Designing an antibody against a MarR family regulator

A protein surface that mixes oily side chains with charged ones poses a chemical problem. Covering nonpolar groups releases water favorably, but covering a charge is costly unless the binder supplies a partner for it. The site considered here, formed by helices, strands and loops of a MarR family transcriptional regulator from Streptomycetaceae, is such a mixture.

The target sequence is MTLNQEECELLRLISLAAEPVAMSDFFHGIHPPNFPRSAAADDPDREAWVELQLGLYRASISLWKADLVRIVQPANGERPDLVEITDTGRTALA

The starting binder, an antibody Fv, is VH: EVQLVQSGAEVKKPGESLKISCKGSGYGFPDYYVGWVRQMPGKGLEWMGFIGLGNGNTNYAPSFQGQVTISADKSISTAYLQWSSLKASDTAMYYCARIFVLGPILLPISWGQGTLVTVSS VL: DIQMTQSPSSLSASVGDRVTITCRASQSISKYLAWYQQKPGKAPKLLIYAASSLESGVPSRFSGSGSGTDFTLTISSLQPEDFATYYCQQTVTTPTTFGQGTKVEIK

A model of the two together, with the target as the first chain:
């Protein structure tokens, strides 16, 4: 019932979109990389950022499983699922 | 929760055709991806492919391309797996699954109970 | 295609044992790995996704770890209902692929 911070921000951004959107398009905006492109794969800031991206992946699964978003256009191998917020999702944000 | 109910077990001879079904109930079935997984007797799980129910687009694993047909009838919330000419090597358990798709990421979350297909002379 | 290799293929264990199963990907899959439990005649059940995230209703004795190419499923104290076959799956590329399975049997 209660959304965590990442679920809430992701759902909020989806609710504000003028058209159906890919949830993954918001990930870098919510948690931008904060390390140089030359950073090694094991750089602590890079690893921390990867964990934040995984957190948003988990949030996406949670929103979909709870019917807070619905798929409007399924993925086609070239683009991701496009989703929109449901009435249940709007209630969860209020 | 979405429930997936598959058609019953089949006993067939080589060369016969077959179409098995996977019916979803609950919310949102036409907006889901449905995937198919083969499990040959005593063997592991093999991904066969999936269909996006909103647009009918299919994706097949390379080894199954041209070997089976995946289709759907969204008006009755049902996905299908079909062979035009069965082989003995098609003997297996076949599972359907509701999959979560995020870009290239595919995660089967809810599974049907399986349909056993036996093909023998 | 990304190959997934599990080890061991089978193991025998007693109730209460700590059980560890490994899975290796042929190329990096970051943490996009799932684990499934399958009992005879039943559909697979999702246990873990994103390498370490426990699916709802899965007992806390199950845990997952790893990143890149090497992943581990651990059962901290084996219970009678845990005797099953376990599969890993990479969930990052099409076609998604499974490991060959690890059968956990009663000793």
């Amino acid at each position: 019932m209660t959304l965590n911070q990442e679920e809430c921000e992701l759902l909020r951004l989806i609710s504000l979109a003028a058209e159906p959107v890919a949830m993954s398009d918001f990930f870098h905006g919510i948690h931008p990389p904060n390390f140089p492109r030359s950073a090694a794969a094991d750089d602590p800031d890079r690893e921390a950022w990867v964990e934040l991206q995984l957190g948003l992946y988990r949030a996406s699964i949670s929103l979909w499983k709870a019917d807070l978003v619905r798929i409007v256009q399924p993925a086609n191998g070239e683009r991701p699922d496009l989703v929109e917020i449901t009435d249940t999702g709007r209630t969860a944000l209020a | 929760e979405v429930q997936l109910v598959q058609s019953g077990a089949e006993v067939k001879k080589p060369g016969e055709s077959l179409k098995i079904s996977c019916k979803g109930s609950g919310y949102g079935f036409p907006d889901y991806y449905v995937g198919w997984v083969r499990q040959m007797p005593g063997k592991g799980l093999e991904w066969m492919g999936f269909i996006g129910l909103g647009n009918g687009n299919t994706n097949y694993a390379p080894s199954f391309q041209g070997q089976v047909t995946i289709s759907a009838d969204k008006s009755i919330s049902t996905a299908y797996l079909q062979w035009s000419s069965l082989k003995a090597s098609d003997t297996a358990m076949y599972y359907c699954a509701r999959i979560f798709v995020l870009g290239p990421i595919l995660l089967p979350i809810s599974w049907g109970q399986g349909t056993l297909v036996t093909v023998s002379s | 295609d990304i190959q997934m290799t599990q080890s061991p293929s089978s193991l025998s264990a007693s109730v209460g044992d700590r059980v560890t199963i490994t899975c290796r990907a042929s190329q990096s899959i970051s943490k996009y790995l799932a684990w499934y439990q399958q009992k005879p005649g039943k559909a697979p059940k999702l246990l873990i996704y994103a390498a370490s995230s426990l699916e709802s209703g899965v007992p806390s004795r199950f845990s997952g770890s790893g990143s890149g190419t090497d992943f581990t499923l651990t059962i901290s104290s084996l219970q009678p209902e845990d005797f099953a076959t376990y599969y890993c799956q990479q969930t990052v590329t099409t076609p998604t692929t499974f490991g060959q399975g690890t059968k956990v049997e009663i000793k």

All structures and binding effects described here are inferred by computation, not observed in experiments. The prefixes H: and L: mark the antibody's heavy and light chains, each numbered sequentially, and unprefixed residues belong to the target. CDRs are the antibody's binding loops. Each variant is made from, and compared with, the best design so far, called the template. The first template is the starting Fv, which has no reliable modeled position on the target.

The first mutation, H:p.Arg98Tyr, replaces a positive charge at the base of CDR-H3 with an aromatic ring. No contacts can yet be assigned to the arginine. As for the prediction, the binder ends up binding worse. Its placement stays uncertain, so no particular interaction explains the loss, and the template is kept.

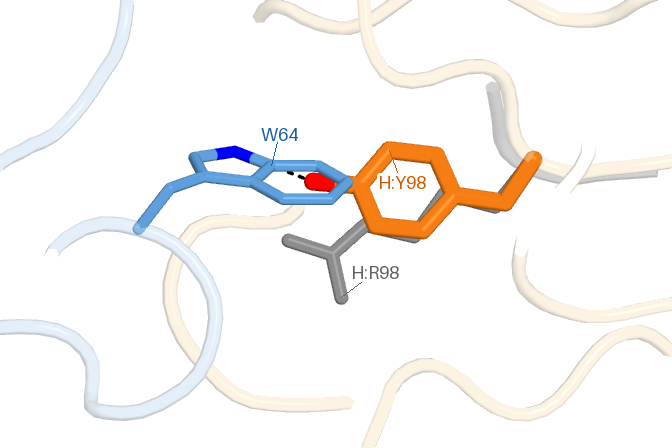
H:p.Arg98Tyr is shown near target Trp64, with the old side chain gray, the new one orange and the target blue, as in all the close-ups. Each close-up shows one of several predicted models, with close polar atoms joined by dashes; the text counts only contacts that most of the models share.

H:p.Phe100Ala cuts a CDR-H3 phenylalanine, whose partners are likewise unknown, down to a methyl group. What this does in the model is reduce binding. The variant finds no dependable pose, although the loss of a large nonpolar surface is a plausible cause.

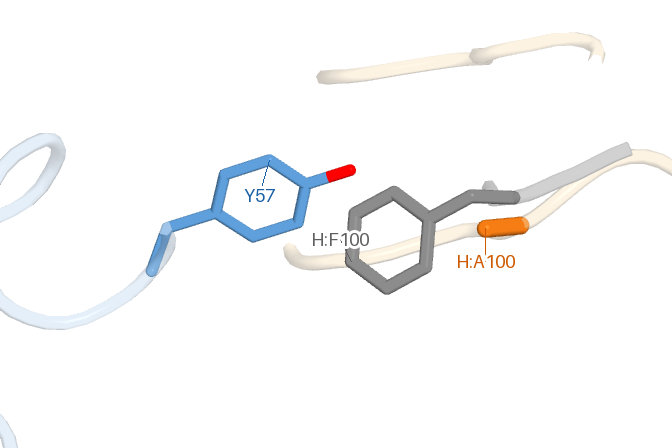
H:p.Phe100Ala is shown with target Tyr57, the old binder being overlaid on the new pose.

H:p.Arg98Phe returns to the base of the loop with a ring that lacks tyrosine's hydroxyl. This mutation appears in the model to impair binding, and the complex remains ill defined. Since both aromatic replacements fall behind, the charge or flexibility of H:Arg98 may matter.

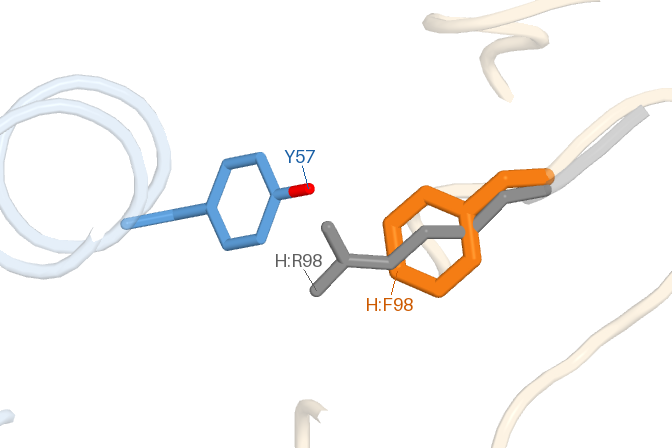
H:p.Arg98Phe is shown with target Tyr57, after superposing the old binder on the new pose.

H:p.Phe100His keeps a ring at this position but makes it smaller and polar. Set against the template, the variant's predicted affinity comes out behind. There are still no trustworthy contacts, but a ring alone seems insufficient, and H:Phe100 stays.

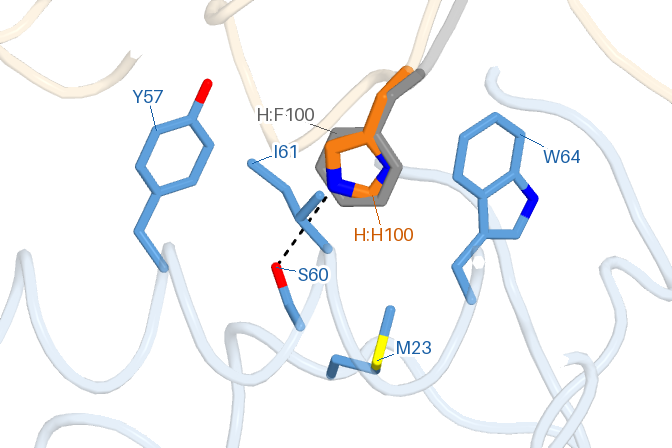
H:p.Phe100His is shown among target Met23, Tyr57, Ser60, Ile61 and Trp64.

In CDR-L1, L:p.Tyr32Asn exchanges a tyrosine with no established contacts for a short amide. The computed verdict is weakened binding. With the docking still unresolved, the cause cannot be located, and the tyrosine is retained.

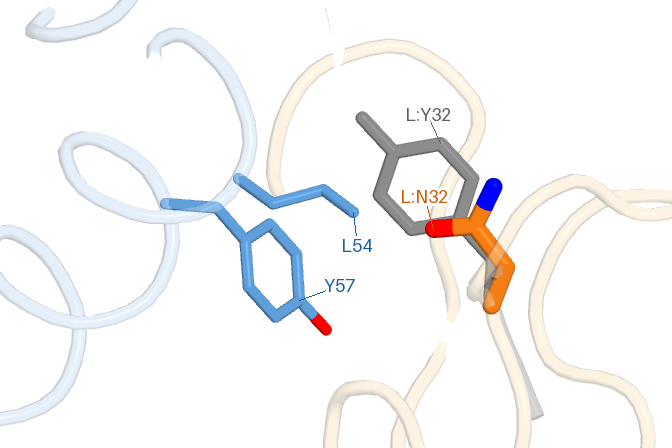
L:p.Tyr32Asn is shown beside target Leu54 and Tyr57.

H:p.Gly103Ser + L:p.Ser30Asp gives a CDR-H3 glycine a side chain and adds a negative charge to CDR-L1. Neither original residue has a known partner. According to the prediction, this variant binds worse than the template. No clear pose emerges, the two effects cannot be separated, and neither mutation is kept.

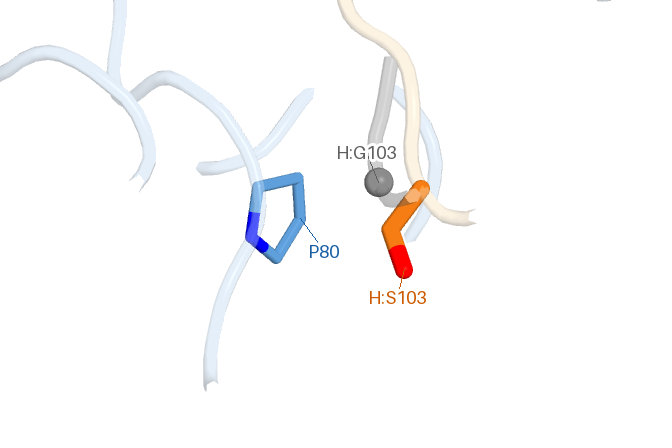
H:p.Gly103Ser is shown near target Pro80.

H:p.Ile105Lys replaces a branched hydrocarbon in CDR-H3, also without assigned contacts, by a long, positively charged side chain. With this mutation the binder ends up with better predicted binding. A defined complex now appears, in which H:Lys105 rests against Tyr57. Lysine may suit this spot because its methylene groups can lie along the ring while its charged tip stays in water. The variant becomes the template.

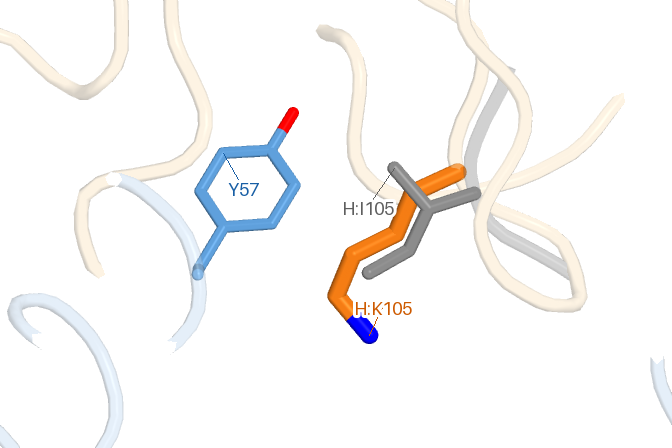
H:p.Ile105Lys is shown next to target Tyr57.

H:p.Leu107Ile moves the branch point of a CDR-H3 side chain that only grazes Tyr57 and Ile61. What this does is sharply reduce predicted binding. The defined pose disappears. Such light contacts hardly explain so large a loss, so branching next to the backbone may disturb the shape of the loop. H:Leu107 stays.

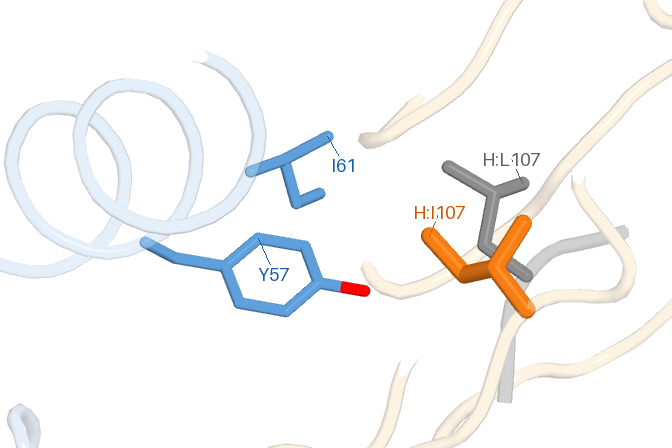
H:p.Leu107Ile is shown with target Tyr57 and Ile61.

H:p.Phe100Leu substitutes an aliphatic side chain for a ring that now sits against Met23, Ser60, Ile61 and Trp64. In the model it appears to impair binding severely, and the Fv no longer docks reliably. Together with alanine and histidine, leucine suggests that this largely nonpolar patch needs both the breadth and the hydrophobicity of phenylalanine, which is retained.

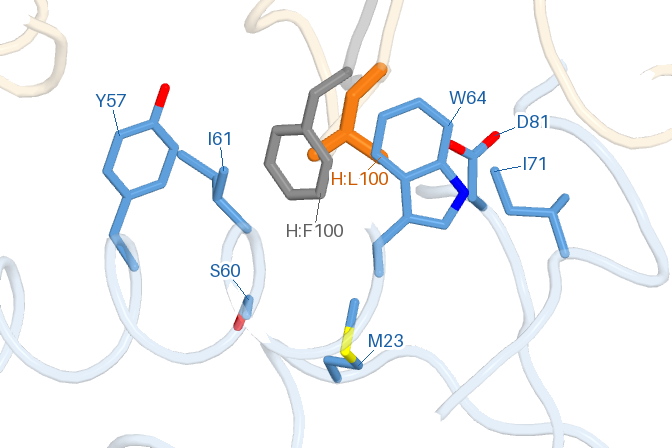
H:p.Phe100Leu is shown amid target Met23, Tyr57, Ser60, Ile61, Trp64, Ile71 and Asp81.

L:p.Tyr32Thr places a small, branched alcohol where tyrosine lies against Leu54 and Tyr57. Its predicted affinity comes out far behind the template's, and no firm pose survives. Threonine, like asparagine, is probably too short and polar to cover these neighbors on the target helix. The template stands.

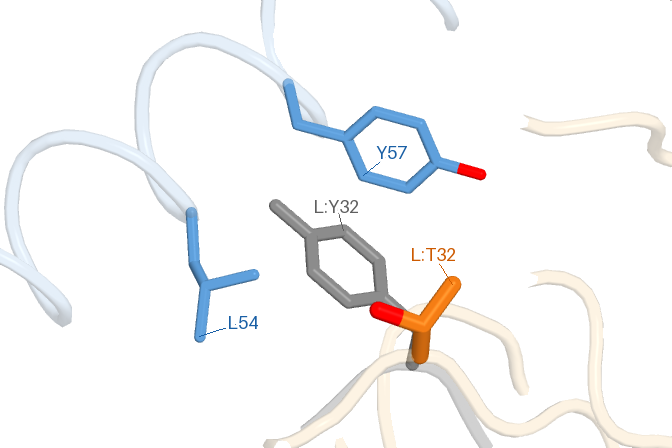
L:p.Tyr32Thr is shown with target Leu54 and Tyr57.

H:p.Pro30Thr alters a CDR-H1 proline that has no persistent contact with the target. The computed result is essentially unchanged binding. Threonine also stays clear of the target, and although H:Tyr27 now meets Asp67, this brings no evident benefit. The position seems tolerant, and the template keeps its proline.

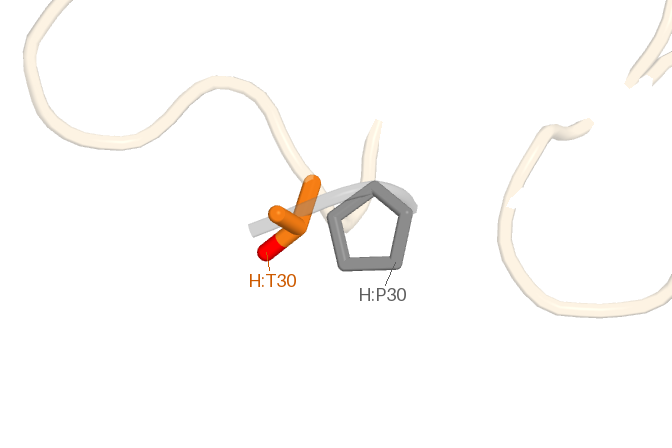
H:p.Pro30Thr is shown with no target residue close enough to be drawn.

H:p.Tyr33Leu + L:p.Thr91Ala shrinks residues in CDR-H1 and CDR-L3. The tyrosine contacts Ile71, Pro74 and Asp81 and hydrogen bonds to the last, while the threonine just brushes Tyr57. According to the prediction, the variant binds better than the template. H:Leu33 keeps Ile71 and Pro74 but gives up Asp81, and L:Ala91 still brushes Tyr57. The hydrogen bond thus seems dispensable, but the contacts do not explain the gain, and neither mutation can be credited alone. Both enter the template.

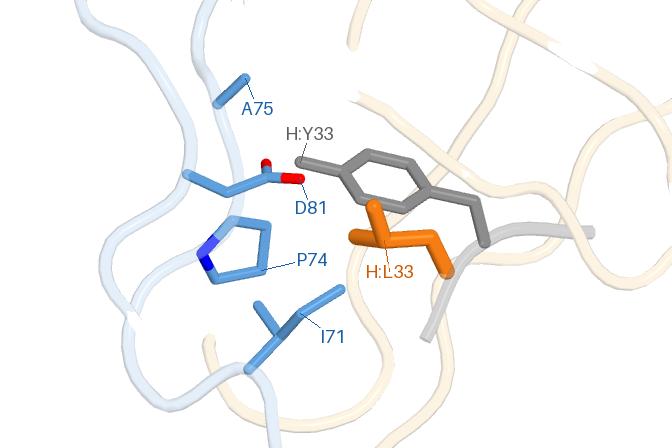
H:p.Tyr33Leu is shown with target Ile71, Pro74, Ala75 and Asp81.

H:p.Leu107Val shortens the leucine that skims Tyr57 and Ile61. The binder ends up binding far worse in the model, with no settled position on the target. Valine and isoleucine both branch at the beta carbon, which strengthens the inference that CDR-H3 accommodates that shape poorly here. Leucine is kept.

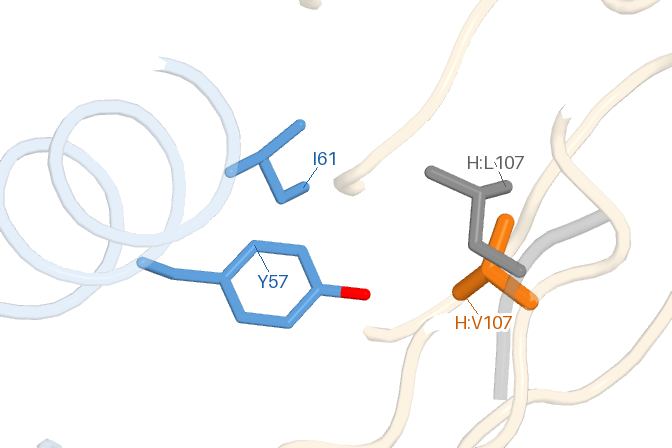
H:p.Leu107Val is shown near target Tyr57 and Ile61.

L:p.Ser30Asn + L:p.Tyr32Asn puts two amides into CDR-L1, where the serine lightly touches Val50 and the tyrosine covers Leu54 and Tyr57. What the pair does is greatly reduce predicted binding, and the pose is lost. Removal of the tyrosine is the likelier cause, since that mutation was unfavorable alone in the starting Fv, but L:Asn30 may contribute. Neither is adopted.

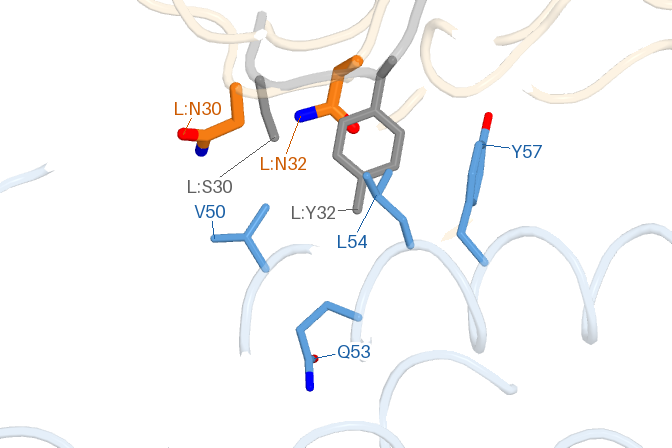
L:p.Ser30Asn + L:p.Tyr32Asn is shown with target Val50, Gln53, Leu54 and Tyr57.

H:p.Leu33Ser replaces the leucine lying against Ile71 and Pro74 with a small polar residue. The model indicates that it enhances binding. Serine makes only a glancing contact with Pro74, but elsewhere H:Phe29 reaches Thr86, and H:Asn59 settles against Asn76 and hydrogen bonds to its backbone. A smaller side chain probably lets the neighboring parts of the heavy chain fit the target more closely. This variant becomes the template.

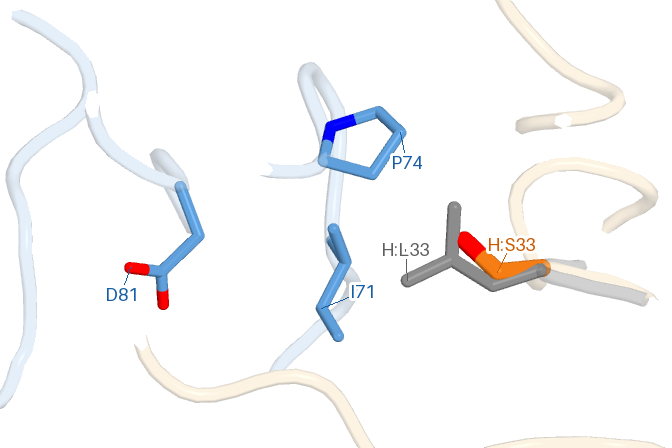
H:p.Leu33Ser is shown with target Ile71, Pro74 and Asp81.

H:p.Asn55Lys + H:p.Gly103Leu enlarges a CDR-H2 asparagine that rests on Pro74 and a CDR-H3 glycine at the fringe of Ala75 and Asp81. The predicted affinity comes out far behind the template's. H:Lys55 makes no lasting contact, while H:Leu103 presses against Gly77, Glu78 and Arg79. H:Asp31 gains Pro74 and L:Ala50 forms a backbone hydrogen bond with Arg58, but H:Phe29 leaves Arg70 and Thr86, and the bond from H:Asn59 to Asn76 breaks. The added bulk may shift the whole Fv, though either mutation could be responsible. Both are discarded.

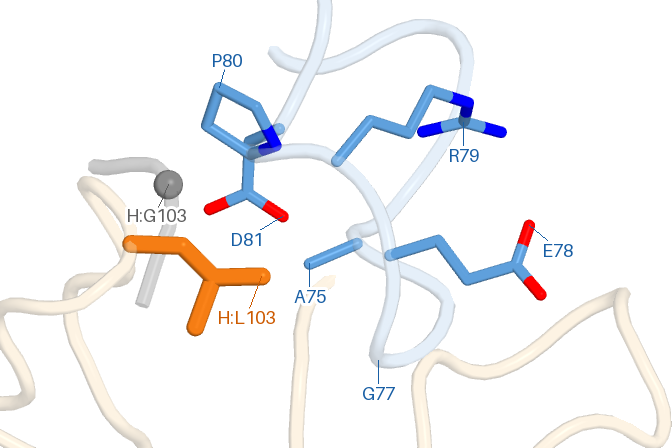
H:p.Gly103Leu is shown with target Ala75, Gly77, Glu78, Arg79, Pro80 and Asp81.

H:p.Gly52Tyr introduces a large ring in CDR-H2, where glycine only just reaches Pro74. The computed verdict is greatly weakened binding. The tyrosine does contact Ile71 and Pro74, but H:Asn59 loses Asn76, including the hydrogen bond, and H:Leu102 loses Met23. The ring probably acts as a wedge, making local contacts at the expense of the wider fit. Glycine stays.

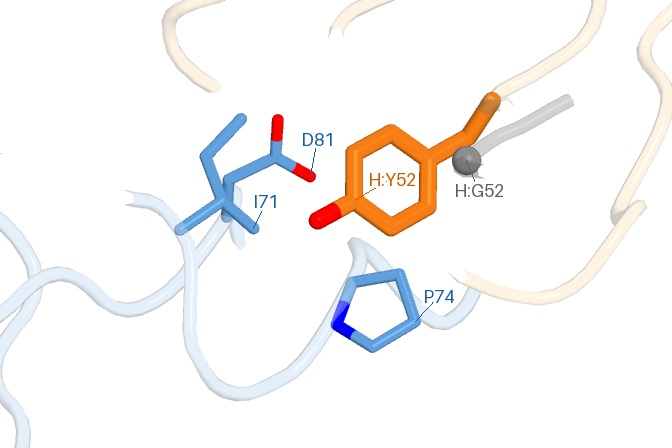
H:p.Gly52Tyr is shown with target Ile71, Pro74 and Asp81.

L:p.Tyr32Met offers a flexible, nonpolar chain in place of the ring on Leu54 and Tyr57. According to the prediction, the variant binds worse than the template. Methionine holds Tyr57 but not Leu54. H:Ile109 gains Lys65, while H:Asn59 parts from Asn76 and H:Leu102 from Met23. Hydrophobic character may preserve a pose that asparagine and threonine do not, but a broad ring seems necessary to span both helix residues. The tyrosine remains.

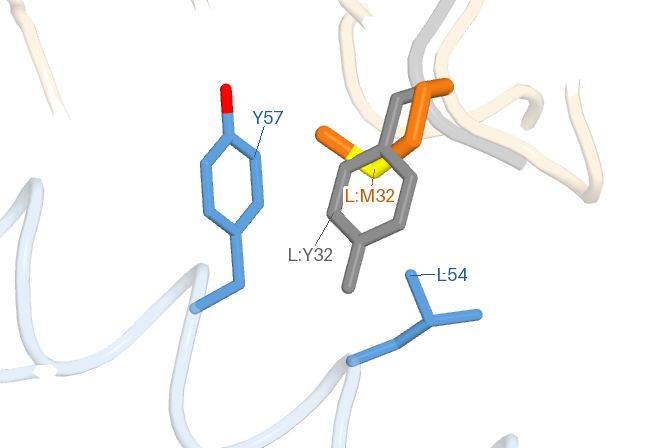
L:p.Tyr32Met is shown beside target Leu54 and Tyr57.

The best design overall is therefore the template carrying H:p.Tyr33Ser + H:p.Ile105Lys + L:p.Thr91Ala. It is predicted to bind far better than the starting Fv, although confidence in its interface is only moderate.

Its sequence is VH: EVQLVQSGAEVKKPGESLKISCKGSGYGFPDYSVGWVRQMPGKGLEWMGFIGLGNGNTNYAPSFQGQVTISADKSISTAYLQWSSLKASDTAMYYCARIFVLGPKLLPISWGQGTLVTVSS VL: DIQMTQSPSSLSASVGDRVTITCRASQSISKYLAWYQQKPGKAPKLLIYAASSLESGVPSRFSGSGSGTDFTLTISSLQPEDFATYYCQQAVTTPTTFGQGTKVEIK

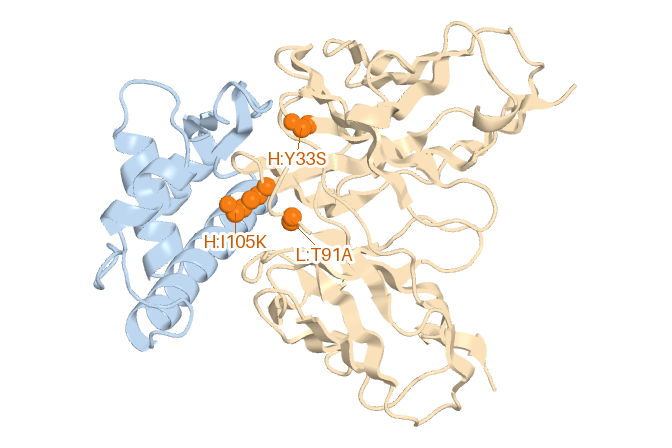
The whole final complex is shown with the target pale blue, the binder pale orange and the side chains that differ from the start as orange spheres.

For this target, the predictions favor broad nonpolar coverage of the helical surface. H:Phe100 lies against Met23, Tyr57, Ser60, Ile61 and Trp64, and L:Tyr32 spans Leu54 and Tyr57. Both positions prefer their large rings to every substitute tried. H:Leu102 extends the coverage to Ser24 and Phe27, and position H:105, beside Tyr57, favors lysine over isoleucine.

Complementary charges border this patch. H:Arg98 rests on Trp64 and forms a salt bridge with Asp67, which may explain why aromatic replacements fare poorly. L:Lys31 pairs with Glu51 and L:Glu55 with Lys65, although neither is tested by mutation.

Near Ile71 and Pro74, the predictions favor small residues, namely serine at H:33 and glycine at H:52, which appear to leave room for H:Asn59 to bond to the backbone of Asn76. They disfavor added bulk there, beta branching in place of H:Leu107, and new local contacts bought at the cost of the fit across the rest of the site.